User: The target is a PTS EIIA type-1 domain-containing protein.

Target sequence: MFGLFKSKSNEINTPVNGEVVELKEVSDPVFGEKMMGEGFAVKPSDGKICSPVKGTIKSVFPSLHALTLKAEDGLDVLIHIGLDTVELNGEGFSSSIQEGQKVKAGDPLVQVDLAFLAEKNKDNIVIVVFPEMKDKEVSVHLGEKQVGEVAAVLK

Starting minibinder: MNLEDIPDEPSPESIKLAKKLLREVGKKKGLTDKKIKEIFDLFDKKEKEIQHKMLKSVIVQLENQ

The two are predicted to dock like this:
């Protein structure tokens, strides 16, 4: 049995349907200038945020706007949903994930109400970064993608 | 002090330790006091969980130069 939702250890799937772009397109310099490390971003077409890797939920931020995972190979992954979305205090976000929960690539993590973010004038860009990754490059696969497709390869 | 000496949990103490290490590594790698201040000012705008991860990430990047 070969799982349709499995990724190779060096492949990172898109966390959300949308347009995969380089971090430099993120207006917040914390992410766009790679102060949180290498990664990529996605301009989302819907609000269903899914795991980009097989691994374990490490932390879930109180406002649900960000979370961390540890991939099976030990890689730390940060998913940050929108810009300045901590200010929404969880409004527009819903999730039932727990710290320690095991996930597969493609498993749902957070549901985001994109219309609510737009009403609050929040940028909804979804960011994936690897804050403590050493000695690897990120090859970003740009363009429109759906959950299950590779957004980046780590080398 | 090394990156591994900074606790994984975000706290005022771990953030203070991370800032101290970033200043030490940054100066050794040629960052000016002005640049270090700019980095810290961006950090201070973020919630403490992001601050902690951000500081550790910048330290990793500097050490890899």
């Amino acid at each position: 049995m070969f799982g349709l939702f499995k990724s190779k250890s060096n492949e990172i799937n898109t966390p959300v349907n949308g347009e995969v772009v380089e971090l430099k397109e993120v207006s917040d310099p914390v992410f766009g200038e790679k102060m949180m490390g290498e990664g990529f971003a996605v301009k989302p077409s819907d609000g269903k945020i899914c795991s980009p890797v097989k691994g374990t939920i490490k932390s879930v931020f109180p406002s649900l706007h960000a979370l961390t995972l540890k991939a099976e190979d030990g890689l730390d992954v940060l998913i940050h949903i929108g810009l300045d979305t901590v200010e929404l205090n969880g409004e527009g976000f819903s999730s039932s994930i727990q710290e320690g929960q095991k996930v597969k690539a493609g498993d749902p993590l957070v549901q985001v109400d994109l219309a609510f973010l737009a009403e609050k004038n929040k940028d909804n860009i979804v960011i994936v970064v690897f804050p403590e990754m050493k000695d690897k490059e990120v090859s970003v696969h740009l363009g429109e993608k759906q959950v299950g497709e590779v957004a980046a390869v780590l080398k | 002090m090394n990156l591994e000496d900074i606790p994984d949990e975000p706290s005022p103490e771990s953030i203070k330790l991370a800032k101290k290490l970033l200043r030490e590594v940054g100066k050794k790698k040629g960052l000016t006091d002005k640049k270090i201040k700019e980095i810290f000012d961006l950090f201070d705008k973020k919630e403490k969980e992001i601050q902690h991860k951000m500081l550790k990430s910048v330290i990793v990047q500097l050490e890899n130069q």

Model: All structures and binding effects described here come from prediction, not from laboratory measurement.

User: What does mutating the binder's Val58 to Leu do?

Model: It is predicted to bind much worse. Val58, in helix 3, rests against the target's Met35, and with leucine no reliable binding pose emerges. The longer side chain may fit poorly in these surroundings. The starting design remains the baseline.

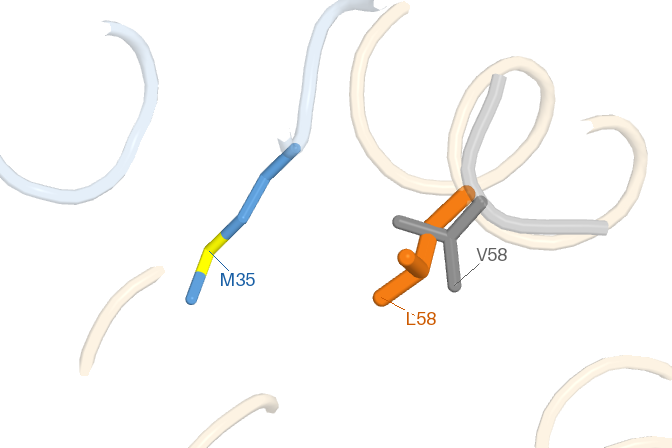
Val58 to Leu beside target Met35, with the old side chain gray, the new one orange and target residues blue. In every panel, a dashed line is a polar contact in that particular model; some don't hold up in repeat predictions, and the text doesn't count them.

User: And Lys56 to Thr?

Model: This is predicted to be deleterious. Lys56 lies against the target's Glu132, whereas the variant cannot be placed with confidence. Short, uncharged threonine is probably a poorer partner for that acidic residue.

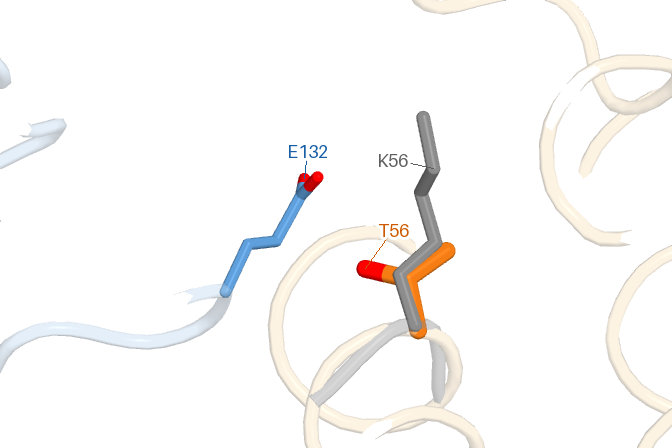
Lys56 to Thr near target Glu132, with the variant laid onto the baseline pose.

User: What about Val60 to Phe?

Model: It is predicted to destabilize the complex greatly. Val60 touches the target's Glu132 and Lys134, where an aromatic ring may be too bulky, though the variant's pose is too uncertain to tell.

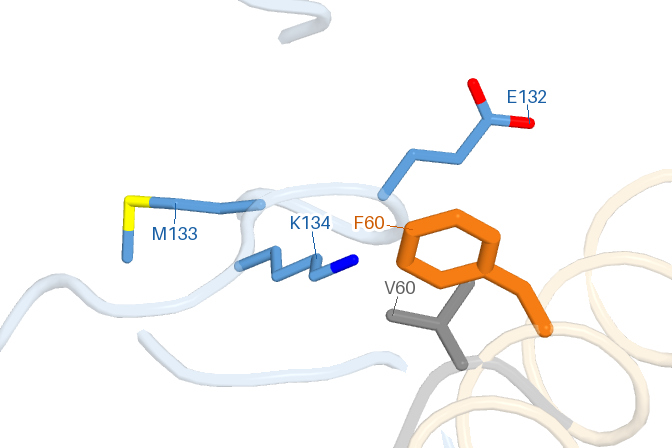
Val60 to Phe with target Glu132, Met133 and Lys134.

User: How does Glu47 to Arg fare?

Model: Predicted binding is much worse. From a binder loop, Glu47 hydrogen-bonds to the target's His65 and touches its Val86. Arginine reverses the charge and cannot accept that bond, which may explain why no dependable pose results.

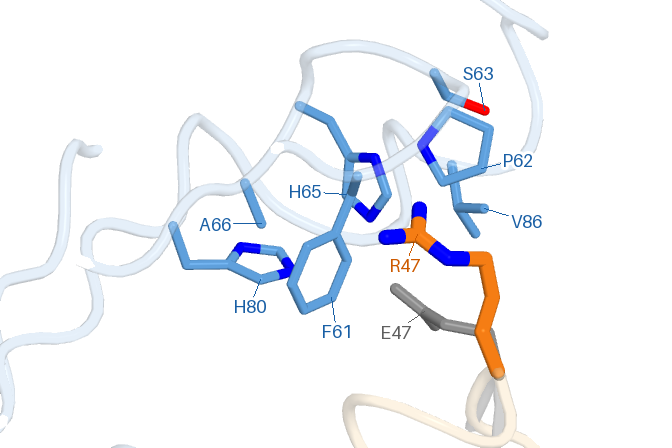
Glu47 to Arg, laid onto the baseline pose, near target Phe61, His65, His80 and Val86.

User: What if Leu42 to Met, Met54 to Ile and Val60 to Glu are combined?

Model: Together they are predicted to be strongly deleterious. In the baseline, Leu42 meets target Pro29 and Met35, Met54 meets target Val30 and Met36, and Val60 meets target Glu132 and Lys134. The variant has no convincing pose, and the blame cannot be assigned to one mutation.

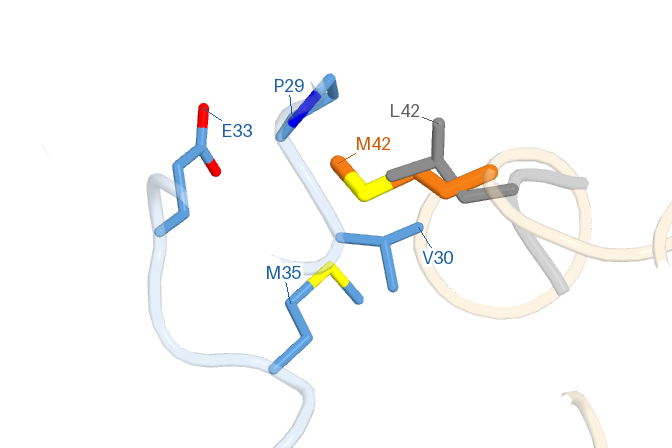
Leu42 to Met, laid onto the baseline pose, near target Pro29, Val30, Glu33 and Met35.

User: What happens with Lys53 to Ile?

Model: The variant is predicted to bind much better and becomes the baseline. This helix 3 position trades contact with the target's Thr68 for its Met36 and Pro131, and the binder's Ile50 also reaches Met36. A branched hydrocarbon likely suits that nonpolar patch better than a charged side chain.

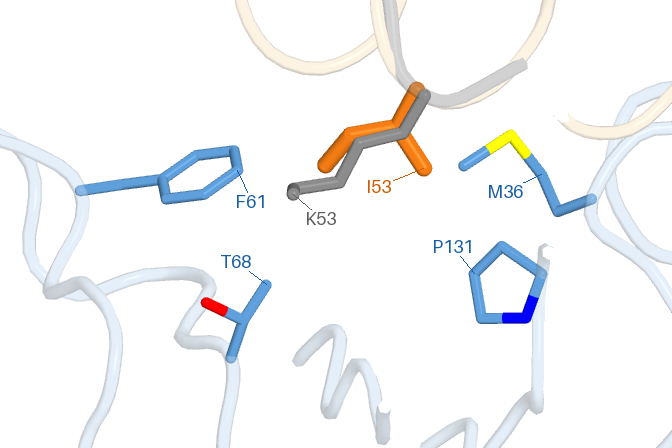
Lys53 to Ile among target Met36, Phe61, Thr68 and Pro131.

User: And Glu47 to Met?

Model: It is predicted to destabilize the complex severely, leaving no trustworthy pose. Methionine offers length but no carboxylate, so it presumably cannot replace the hydrogen bond to target His65.

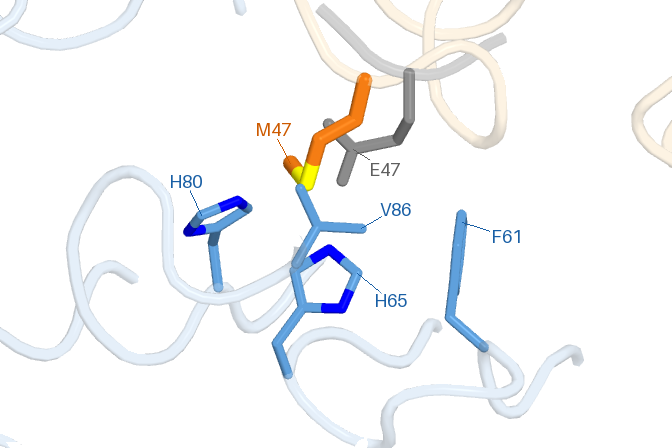
Glu47 to Met with target Phe61, His65, His80 and Val86.

User: How about Glu47 to Ser?

Model: This too is predicted to bind much worse. Serine loses the bond to the target's His65 and only grazes its Phe61 and Val86. Taken with arginine and methionine, this suggests the site needs both glutamate's reach and its acceptor group.

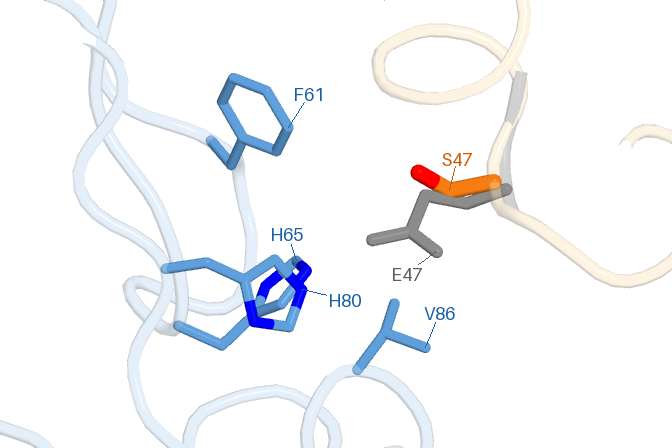
Glu47 to Ser with target Phe61, His65, His80 and Val86.

User: What does Gln61 to Tyr do?

Model: It is predicted to be deleterious. The glutamine in helix 3 hydrogen-bonds to the backbone of target Lys34, while tyrosine finds no lasting contact. The binder's Ser57 also loses its bond to the backbone of target Pro131. A slender amide seems to fit here better than a ring.

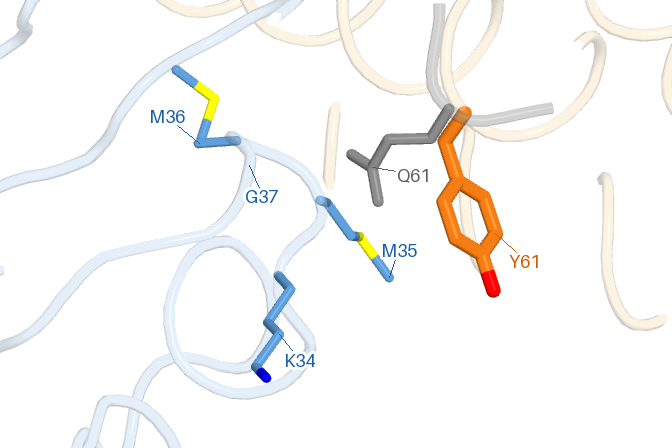
Gln61 to Tyr beside target Lys34, Met35, Met36 and Gly37.

User: And Glu49 to Asp?

Model: The variant is predicted to bind much worse. Both residues touch target Phe61. Elsewhere, binder Ile50 and Met54 lose target Met36 and Met35 respectively, while binder Glu47 and Ser57 gain hydrogen bonds. These mixed changes do not readily explain the loss, although aspartate's lower helix propensity could contribute.

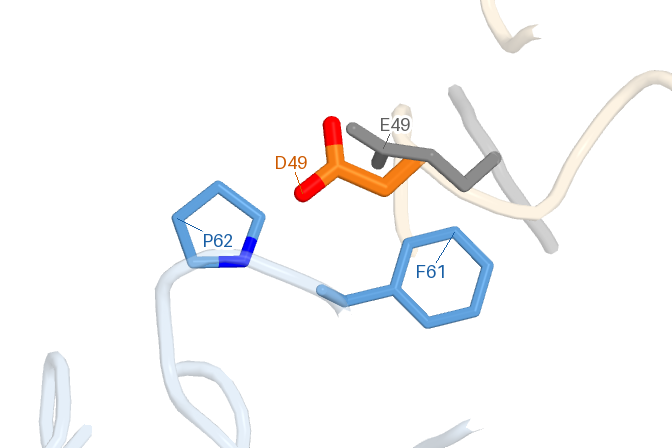
Glu49 to Asp beside target Phe61 and Pro62.

User: What about Met54 to Tyr?

Model: It is predicted to be highly deleterious. Tyrosine touches the target's Val30, Met35 and Met36 just as methionine does, so the contacts give no explanation. Its rigid, polar-tipped ring may sit awkwardly there.

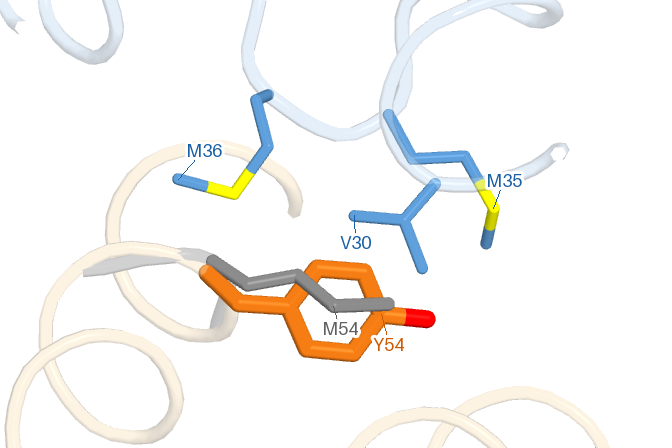
Met54 to Tyr against target Val30, Met35 and Met36.

User: How does Lys46 to Leu fare?

Model: It is predicted to destabilize the complex. The loop lysine forms a salt bridge with the target's Asp28 and leans on its Val30. With leucine the binder adopts a different pose, in which this residue meets target Pro131. The charge pair may help set the orientation.

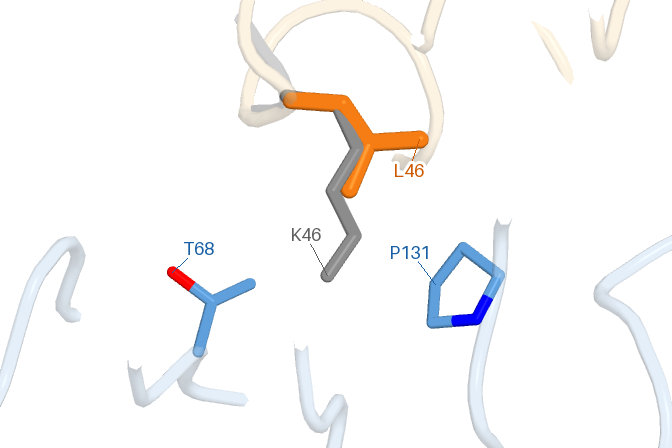
Lys46 to Leu near target Thr68 and Pro131, with the baseline binder laid onto the new pose.

User: And Lys46 to Arg?

Model: This is predicted to be neutral. Arginine keeps both the salt bridge to target Asp28 and the contact with target Val30, suggesting that either positive side chain serves. The baseline retains lysine.

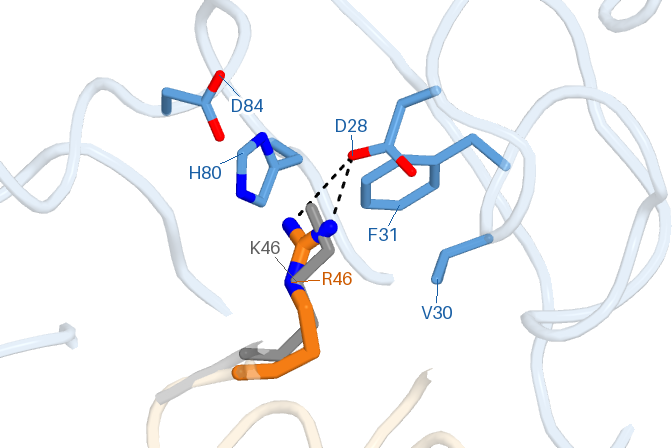
Lys46 to Arg with target Asp28, Val30, Phe31, His80 and Asp84.

User: What happens with Met54 to Arg?

Model: Predicted binding is far worse, with no reliable placement of the binder. Burying a charge against the target's nonpolar Val30, Met35 and Met36 is probably costly.

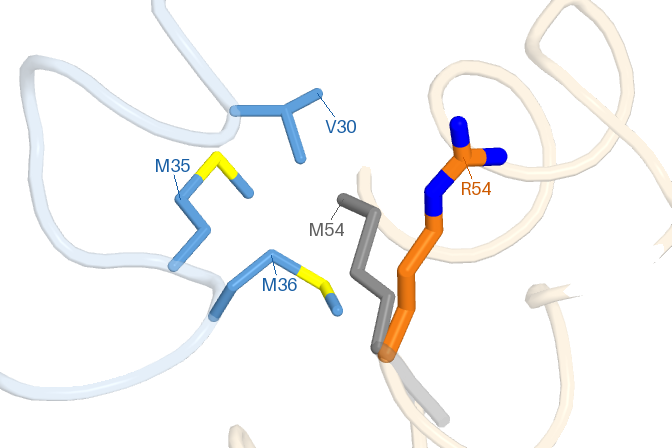
Met54 to Arg with target Val30, Met35 and Met36.

User: What if Met54 to Leu, Lys56 to Arg and Val58 to Leu are combined?

Model: The set is predicted to stabilize the complex, and all three enter the baseline. Leu54 keeps methionine's contacts with target Val30, Met35 and Met36. Arg56 forms a salt bridge with target Glu132, which lysine only brushes in the preceding baseline, while Leu58 has less contact than valine with target Met35. Binder Leu42 also reaches target Val30, and binder Ser57 and Gln61 gain hydrogen bonds to the target's backbone.

The salt bridge is a plausible contributor, but no variant isolates it. Val58 to Leu alone is predicted to be very harmful in the starting design, so its effect may depend on its neighbors.

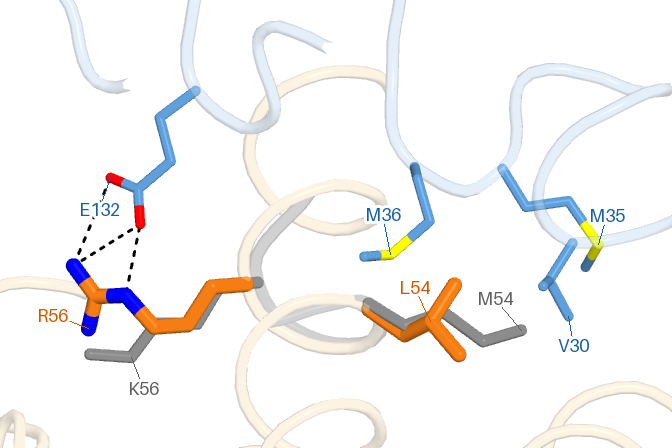
Met54 to Leu and Lys56 to Arg with target Val30, Met35, Met36 and Glu132.

User: What does Phe43 to Ile do?

Model: It is predicted to be beneficial and joins the baseline. Phe43, in helix 2, lies against target Met35, whereas isoleucine makes no consistent target contact and binder Leu58 settles onto Met35 instead. Removing the ring may make room for that leucine. However, binder Leu42 loses target Val30 and binder Ser57 loses its bond to target Met36, so the contacts explain the gain only partly.

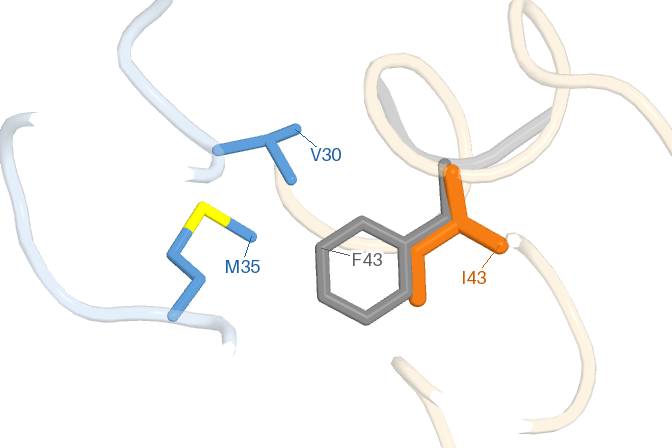
Phe43 to Ile near target Val30 and Met35.

User: How about Ile50 to Leu?

Model: It is predicted to bind about equally well, so isoleucine stays. Both isomers rest against the target's Phe61 and His80, which appear to accept either branching pattern.

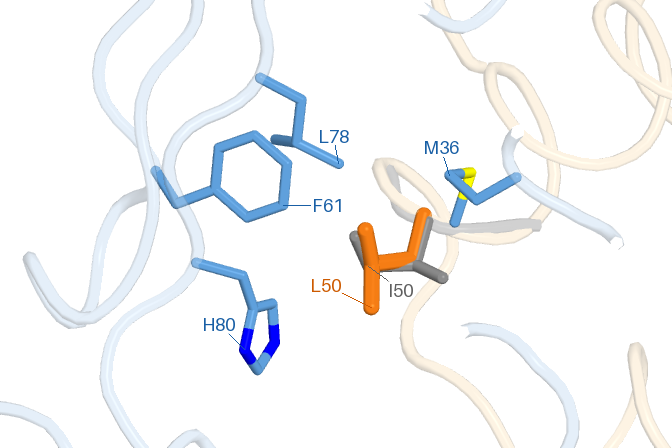
Ile50 to Leu among target Met36, Phe61, Leu78 and His80.

User: And Asn64 to Glu?

Model: This is predicted to be neutral, and the baseline is unchanged. Asn64, at the end of helix 3, hydrogen-bonds to target Asp135. Glutamate bonds to that residue's backbone and touches target Lys134, but brings its negative charge close to that of Asp135, and binder Ile50 loses target His80. These effects may cancel.

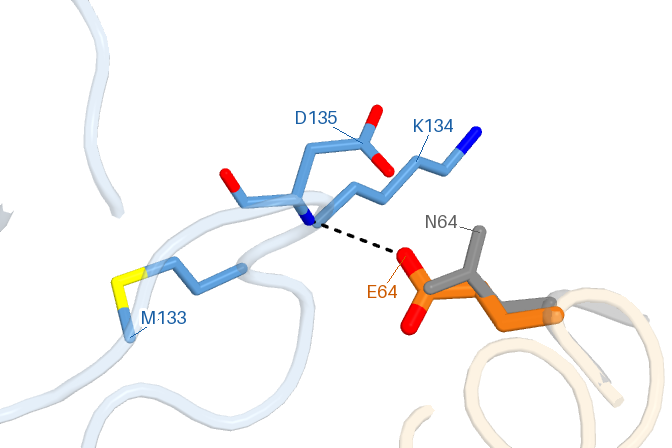
Asn64 to Glu beside target Met133, Lys134 and Asp135.

User: Which design comes out best overall?

Model: It carries Phe43 to Ile, Lys53 to Ile, Met54 to Leu, Lys56 to Arg and Val58 to Leu, and is predicted to bind much better than the start.

Final sequence: MNLEDIPDEPSPESIKLAKKLLREVGKKKGLTDKKIKEIFDLIDKKEKEIQHILLRSLIVQLENQ

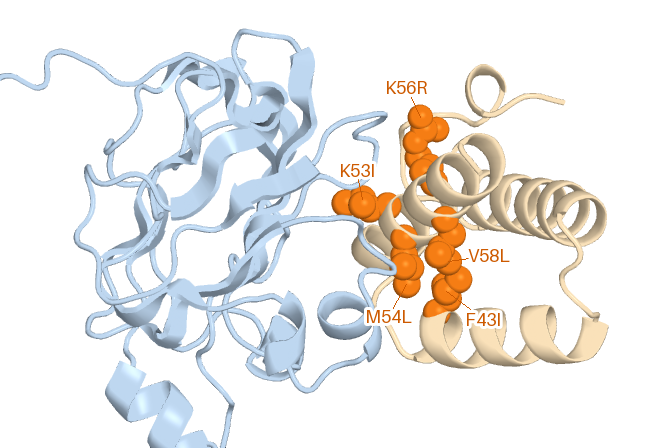
The final complex, with the target pale blue, the binder pale orange and side chains that differ from the start as orange spheres.

User: What does this target want from a binder?

Model: The predictions favor aliphatic side chains at the center of the interface. Binder Ile53 and Leu54 together cover the target's Val30, Met35, Met36, Phe61 and Pro131. Binder Leu42 and Leu58 add to the cover of Met35, and binder Ile50 meets target Phe61 and His80.

Around this core, they favor matched polar partners: lysine or arginine at 46 for target Asp28, glutamate at 47 for target His65, and a long positive side chain at 56 for target Glu132. Binder Ser57 and Gln61 supply hydrogen bonds to the target's backbone.

They disfavor tyrosine or arginine at 54, aromatic rings at 60 and 61, shortening the binder's Glu49, replacing its Glu47, and removing the positive charge at 46 or 56.